The starting design is a 94-residue minibinder against an OB domain-containing protein from Verrucomicrobiota.

Target: MPNAARQDKVTAVSANTLTDIRNIRLKKAEALRAAGLNPYPSRSQRTHYVKPILEDFTKFDGQQVTVAGRLMSWRKQGALAFGHVQDQTGRIQLFLRRQLVQPTDAAVGNVGYNELNLLDLGDFIEATGKVVKTERGEISVLVEHLRLLTKAIRRG

Starting design: SEEELEKLANEIASILMFALIFSKDEQAKKDALKLIKTPGVTREKLIKFFKEEGDEEIVEMLSSLSDEEFKKLMKYLNKYNVEFMKDYYEFENQ

Structure prediction before any mutation:
């Protein structure tokens, strides 16, 4: 299936094929927008901006979402890790339990629990999981998949 | 070995914290909090909790320890419970 190579091969296709590709991308962008999502560049699988989730927790309680943004605070404590991801609308807590996080898979870009030390504050990441609320009322994503989109680079 | 006991203690502390934070069973949350805050918890109380959570591997590990090994485990567990509770509380209060 031509997933990740789609844009790299545009110049090799016929006019009818180019029209079909544009229509597919537009339908996907429309589906994402209808769900309250930004139709981000093809590498992101974001389904939701953070702020709508925070503003209407009851609607999202237990639903799977994919959020994307800059990794803010980050802490690991054995089989638990937590932190925040921040997009342009807000920031939301991420909670990871080793047992629940899918293993590293370079083909799709998944970062497994044992590879979380490869992440740095400021990295652009994508987190997929269920919306939950902590005992103290903090709305969070209980992460099942985490992907690295872009490493933060410091000018030096 | 001592390293294996410390690893087990770290895992137990993590599971207790997860239950406290996310369990939808109010009794399980109360039980987890008591286990976290009580430094002299007995082996039997820990086993009871993990049996109720369905974690038979941890039940078997706890059951297999000598009394001396359990004492060493509890030293590490008490340390991690304090550290995890403090760090989580500070994290959510920032």
């Amino acid at each position: 299936m031509p997933n990740a190579a789609r844009q790299d091969k545009v110049t090799a296709v016929s006019a009818n094929t180019l029209t079909d590709i544009r229509n597919i991308r537009l339908k996907k962008a429309e589906a994402l927008r209808a769900a309250g999502l930004n139709p981000y560049p093809s590498r992101s699988q974001r389904t939701h901006y953070v702020k709508p989730i925070l503003e209407d927790f009851t609607k999202f309680d237990g639903q799977q979402v994919t959020v994307a943004g800059r990794l803010m605070s980050w802490r690991k404590q054995g089989a638990l890790a937590f932190g925040h991801v921040q997009d342009q609308t807000g920031r939301i807590q991420l909670f990871l339990r080793r047992q629940l996080v899918q293993p590293t898979d370079a083909a799709v870009g998944n970062v497994g629990y044992n590879e979380l030390n490869l992440l740095d504050l400021g990295d652009f990441i994508e987190a997929t999981g269920k919306v939950v609320k902590t005992e103290r009322g903090e709305i969070s994503v209980l992460v099942e998949h985490l992907r690295l989109l872009t490493k933060a680079i410091r000018r030096g | 070995s001592e390293e294996e006991l410390e690893k087990l203690a770290n895992e137990i502390a993590s599971i207790l914290m997860f239950a406290l934070i996310f369990s939808k069973d109010e009794q399980a949350k109360k039980d987890a909090l008591k286990l976290i805050k009580t430094p002299g918890v007995t082996r039997e109380k820990l086993i009871k909790f993990f049996k109720e959570e369905g974690d038979e591997e941890i039940v078997e590990m706890l059951s297999s320890l000598s009394d001396e090994e359990f004492k060493k485990l509890m030293k590490y567990l008490n340390k991690y419970n304090v550290e995890f509770m403090k760090d989580y509380y500070e994290f959510e209060n920032q």

The binder rests mainly on helices 1 and 5, which lie against the target's strands and adjoining loops. From helix 1, S14 meets target A79 and L80, F18 packs against L80, R97 and L142, and I21 and F22 cover F95 and T134. From helix 5, D87 pairs with target R75, Y88 touches F95, and F91 lies across R75, F82, G83, H84 and Q93.

All structures and binding effects here come from computation, with no measurement behind them. Each step edits the binder and is compared with the incumbent, the best design so far.

## Step 1: F91R

F91R, in helix 5, gives a predicted loss. Arginine keeps the packing on target F82, hydrogen-bonds to Q93 and forms a salt bridge with E138, but gives up R75, G83 and H84 and sits near the like charge of R136. The new polar contacts apparently cannot replace a broad aromatic face. F91 stays.

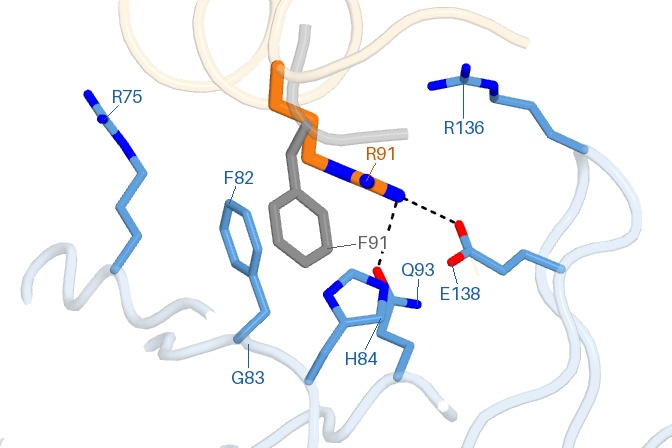
F91R among target R75, F82, H84, Q93, R136 and E138, with the old side chain gray, the new one orange and target residues blue. Throughout, dashed lines are the polar contacts of just the one model drawn; some don't hold up in repeat predictions, and the text doesn't count them.

## Step 2: N10D and I15G

Together, N10D and I15G in helix 1 make a better predicted binder. N10 only grazed the target, whereas D10 packs on target G78 and A79, hydrogen-bonds to the A79 backbone and forms a salt bridge with R98. Position 15 merely brushes target R97 before and after. The aspartate is the likelier contributor, but neither edit is tested alone. Both enter the incumbent.

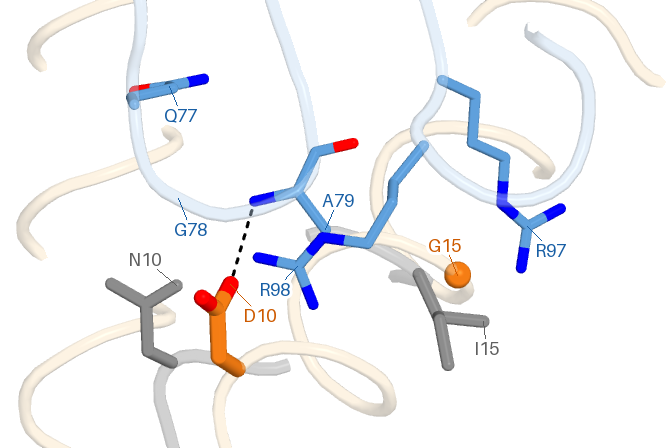
N10D and I15G with target Q77, G78, A79, R97 and R98.

## Step 3: Y89F

Y89F, in helix 5, leaves predicted binding about level. Tyrosine packed against target R136, while phenylalanine hardly reaches it, suggesting that this contact contributes little. The incumbent keeps Y89.

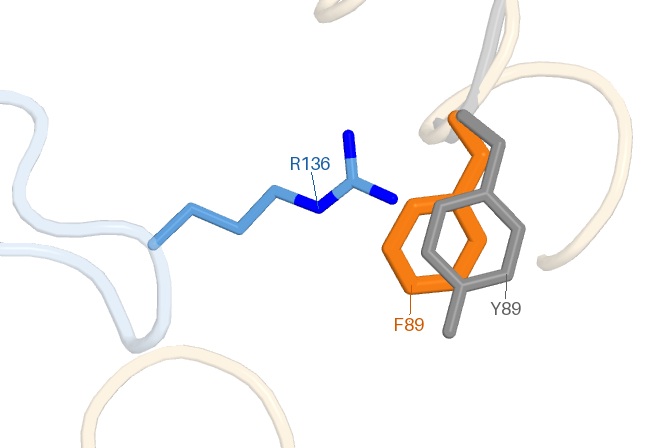
Y89F beside target R136.

## Step 4: Y88K

The predicted effect of Y88K, also in helix 5, is negative. The incumbent's tyrosine packs on target F82; lysine trades that for a salt bridge with E135. A flexible, charged chain is probably a poor substitute for a ring on this aromatic patch. The edit is dropped.

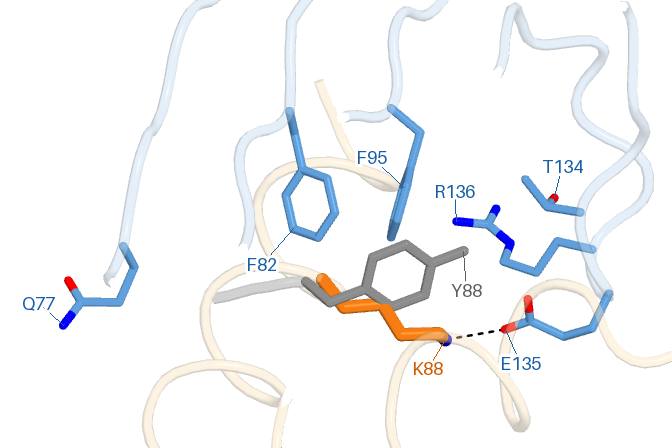
Y88K with target F82, F95, T134, E135 and R136.

## Step 5: F91I

With F91I, the design is a poorer predicted binder. Isoleucine holds on to target F82 but loses G83, H84 and Q93. Read alongside the arginine result, this suggests that position 91 needs a wide, flat side chain, and that hydrophobicity alone is insufficient. F91 remains.

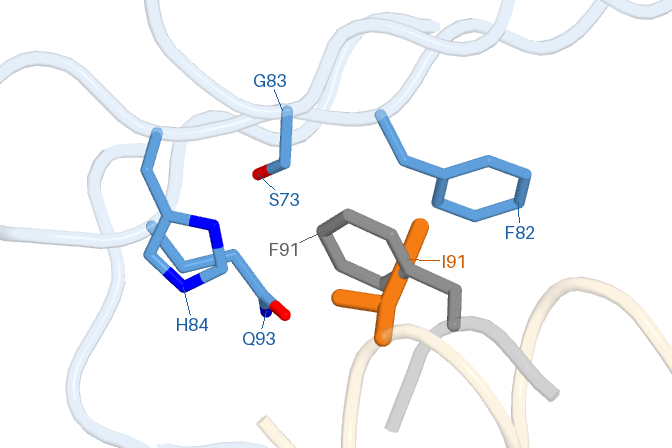
F91I against target S73, F82, G83, H84 and Q93.

## Step 6: D87E and Y88H

Pairing D87E with Y88H in helix 5 brings a large predicted loss. The longer E87 keeps the salt bridge with target R75 but loses a backbone hydrogen bond with it, along with the packing on Q77. H88 leaves target F82 and makes no lasting contact. Either edit could be responsible, and neither is kept.

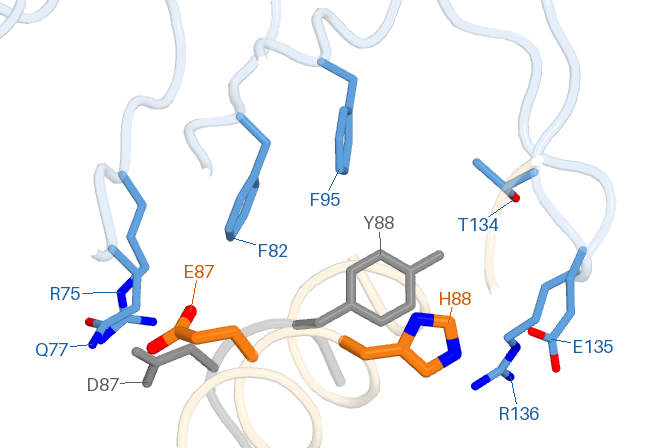
D87E and Y88H with target R75, Q77, F82 and F95.

## Step 7: I21Q

I21Q, in helix 1, yields a predicted gain. Isoleucine packed on target F95 and T134 and made a backbone-to-backbone hydrogen bond with E135. Glutamine gives up T134 but still covers F95, and its side chain hydrogen-bonds to the E135 backbone. A neutral amide plausibly suits this border between a hydrophobic strand surface and a polar loop. Elsewhere, binder S14 and Y88 gain hydrogen bonds to target R97 and Q93, respectively. Q21 joins the incumbent.

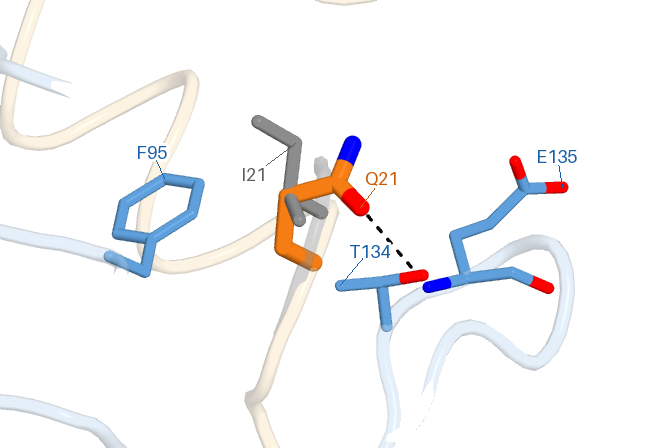
I21Q near target F95, T134 and E135.

## Step 8: M17T

For M17T, in helix 1, the predicted effect is negative. Both side chains pack on target L80, so the contacts do not explain the result. Threonine is shorter and less favorable in helices, which may matter. M17 is retained.

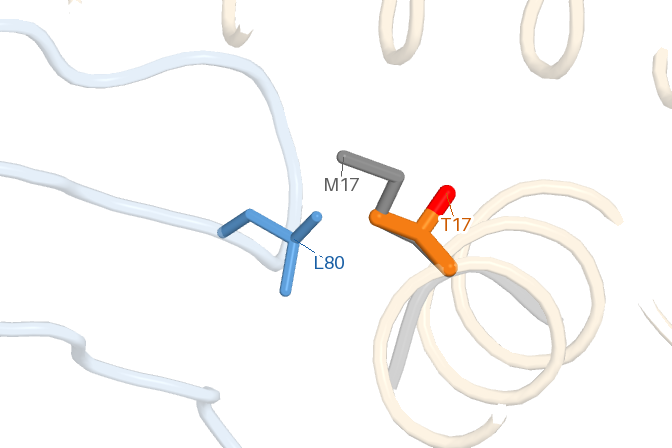
M17T next to target L80.

## Step 9: Q21E

Q21E makes a far poorer predicted binder. Glutamate still hydrogen-bonds to the backbone of target E135, but the packing on F95 disappears. Since glutamine is nearly the same shape, charge is the likely problem: a carboxylate is costly to bury beside an aromatic ring and an acidic loop residue. The incumbent keeps Q21.

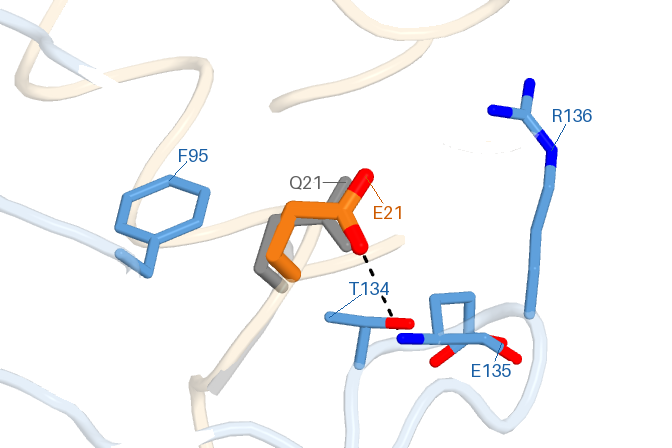
Q21E with target F95, T134, E135 and R136.

## Step 10: S14Y

A large predicted loss follows S14Y in helix 1. Serine fitted against target A79 and L80 and hydrogen-bonded to R97. With tyrosine, the binder cannot be placed reliably on the target, perhaps because the space is too tight for a ring. S14 stays.

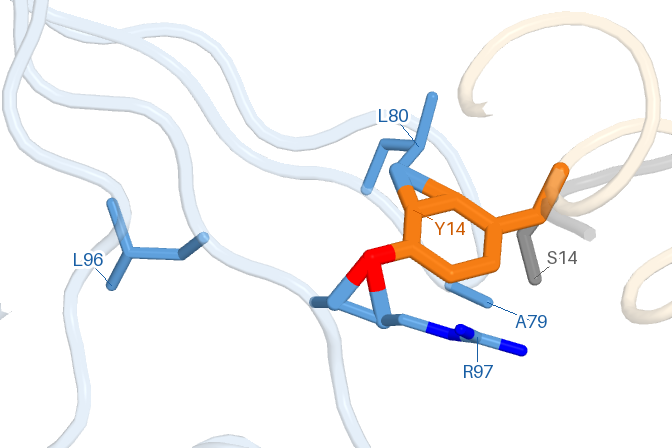
S14Y with target A79, L80, L96 and R97.

## Step 11: E11I

E11I, in helix 1, is about neutral for predicted binding. The glutamate's salt bridge with target R98 goes, as does that of binder D10, and isoleucine only skims target Q99. These charge pairs seem dispensable, possibly because water competes for them. The incumbent is unchanged.

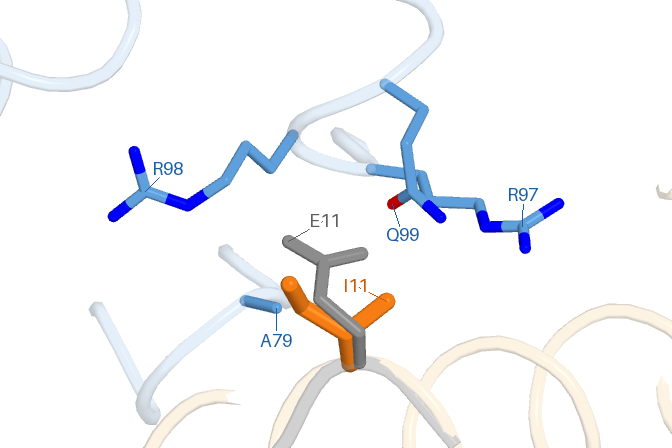
E11I near target A79, R97, R98 and Q99.

## Step 12: F22Y and Y88I

The predicted effect of F22Y in helix 1 with Y88I in helix 5 is strongly negative. F22 packed on target F95, V132, K133 and T134, while Y88 covered F82, Q93 and F95. The variant has no dependable bound arrangement, so its contacts cannot be read, and this step cannot separate the edits. Both are discarded.

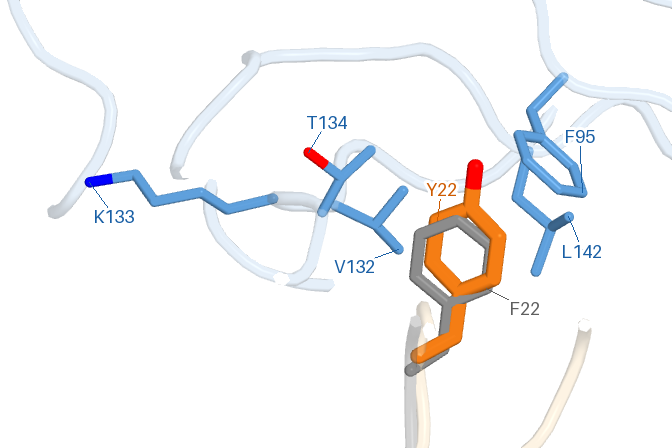
F22Y, with the variant laid onto the earlier design's pose, beside target F95, V132, K133, T134 and L142.

## Step 13: F22Y

On its own, F22Y also produces a large predicted loss. Again the binder's placement is uncertain. The phenylalanine's site by target F95 and V132 may offer neither room nor a hydrogen-bond partner for an added hydroxyl. This edit could account for the previous result, leaving the effect of Y88I unknown. F22 is kept.

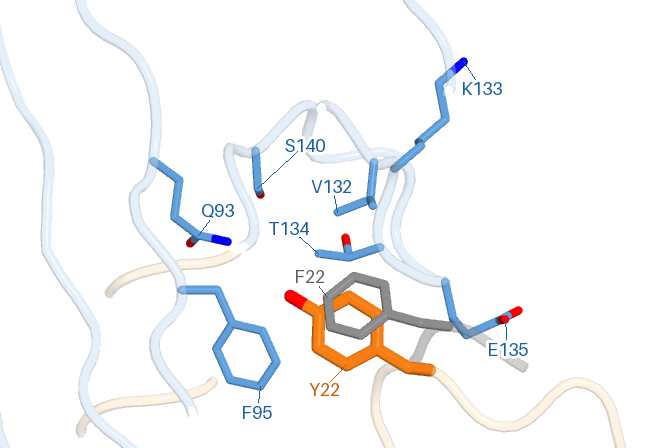
F22Y among target F95, V132, K133, T134 and S140.

## Step 14: Y89L and F91I

Combining Y89L and F91I in helix 5 gives a much poorer predicted binder. L89 loses the incumbent's hydrogen bond to target E135 and scarcely meets R136. I91 touches target F82 and Q93 but misses G83 and H84, and binder Y88 loses its packing on F82. F91I was already unfavorable in an earlier design; leucine's share is unresolved. Neither is carried forward.

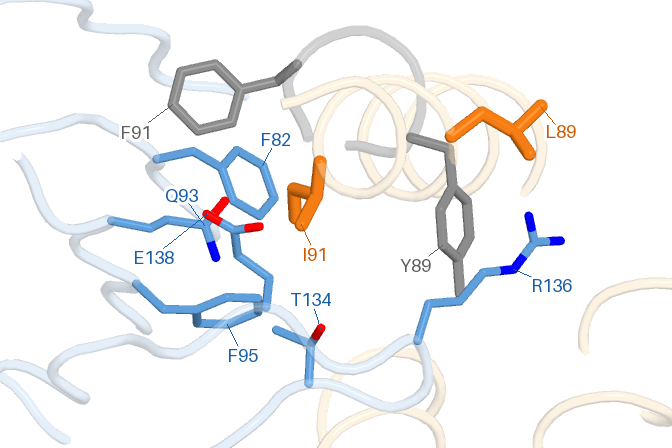
F91I and Y89L, with the old binder laid onto the new pose, near target F82, Q93, R136 and E138.

## Step 15: Y88F

The predicted effect of Y88F is positive. Phenylalanine retains the packing on target F82, Q93 and F95 and adds T134. The tyrosine's hydrogen bond to Q93 is gone, but binder E92 now makes one. Given the lysine and histidine variants, the nonpolar ring is probably what this patch rewards. F88 enters the incumbent.

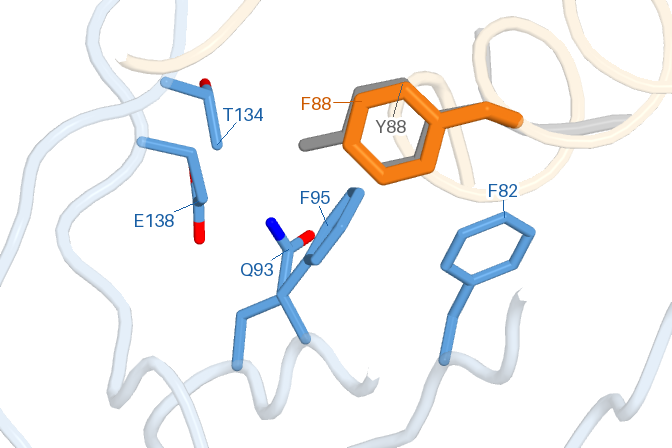
Y88F against target F82, Q93, F95, T134 and E138.

## Step 16: E11Q

E11Q makes no appreciable difference to predicted binding. Glutamine packs on target Q99, and binder positions 10 and 11 both lose their salt bridges with R98. As with isoleucine, this suggests a tolerant position. E11 stays.

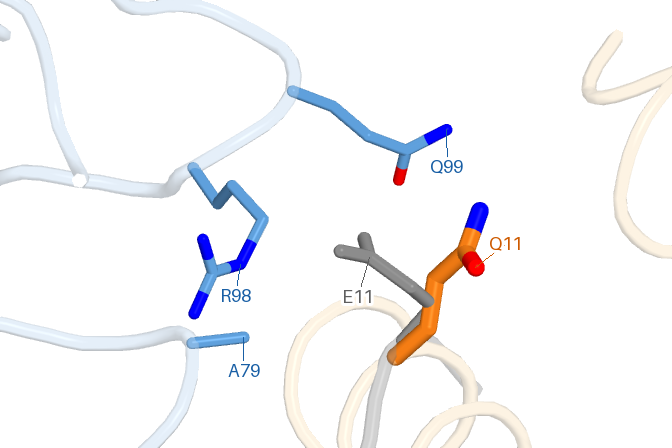
E11Q with target A79, R98 and Q99.

## The final design

The overall best carries N10D, I15G, I21Q and Y88F. It is a far better predicted binder than the start, and its interface is modelled with confidence.

Final design: SEEELEKLADEIASGLMFALQFSKDEQAKKDALKLIKTPGVTREKLIKFFKEEGDEEIVEMLSSLSDEEFKKLMKYLNKYNVEFMKDFYEFENQ

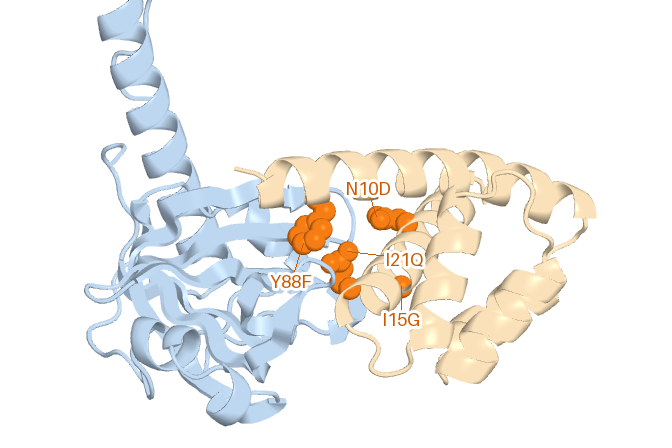
The whole final complex, with the target pale blue, the binder pale orange and side chains that differ from the start as orange spheres.

## What this target wants

The predictions favor phenylalanines on the target's exposed strands: binder F22 over F95 and V132, F88 over F82 and F95, and F91 over F82, G83 and H84. Binder F18 and F84 add packing, though neither is varied here.

Around that core, they favor a small residue at binder position 14, methionine over threonine at 17, and a neutral amide at 21 to meet the backbone of target E135. Aspartates at binder positions 10 and 87 suit the modelled interface near target R98 and R75, but the evidence comes only from paired edits. Binder position 11 is tolerant, and 89 accepts either tyrosine or phenylalanine.

The predictions disfavor bulk at binder position 14, a negative charge at 21, a ring hydroxyl at 22, and trading the rings at 88 or 91 for other side chains, even ones that gain a salt bridge.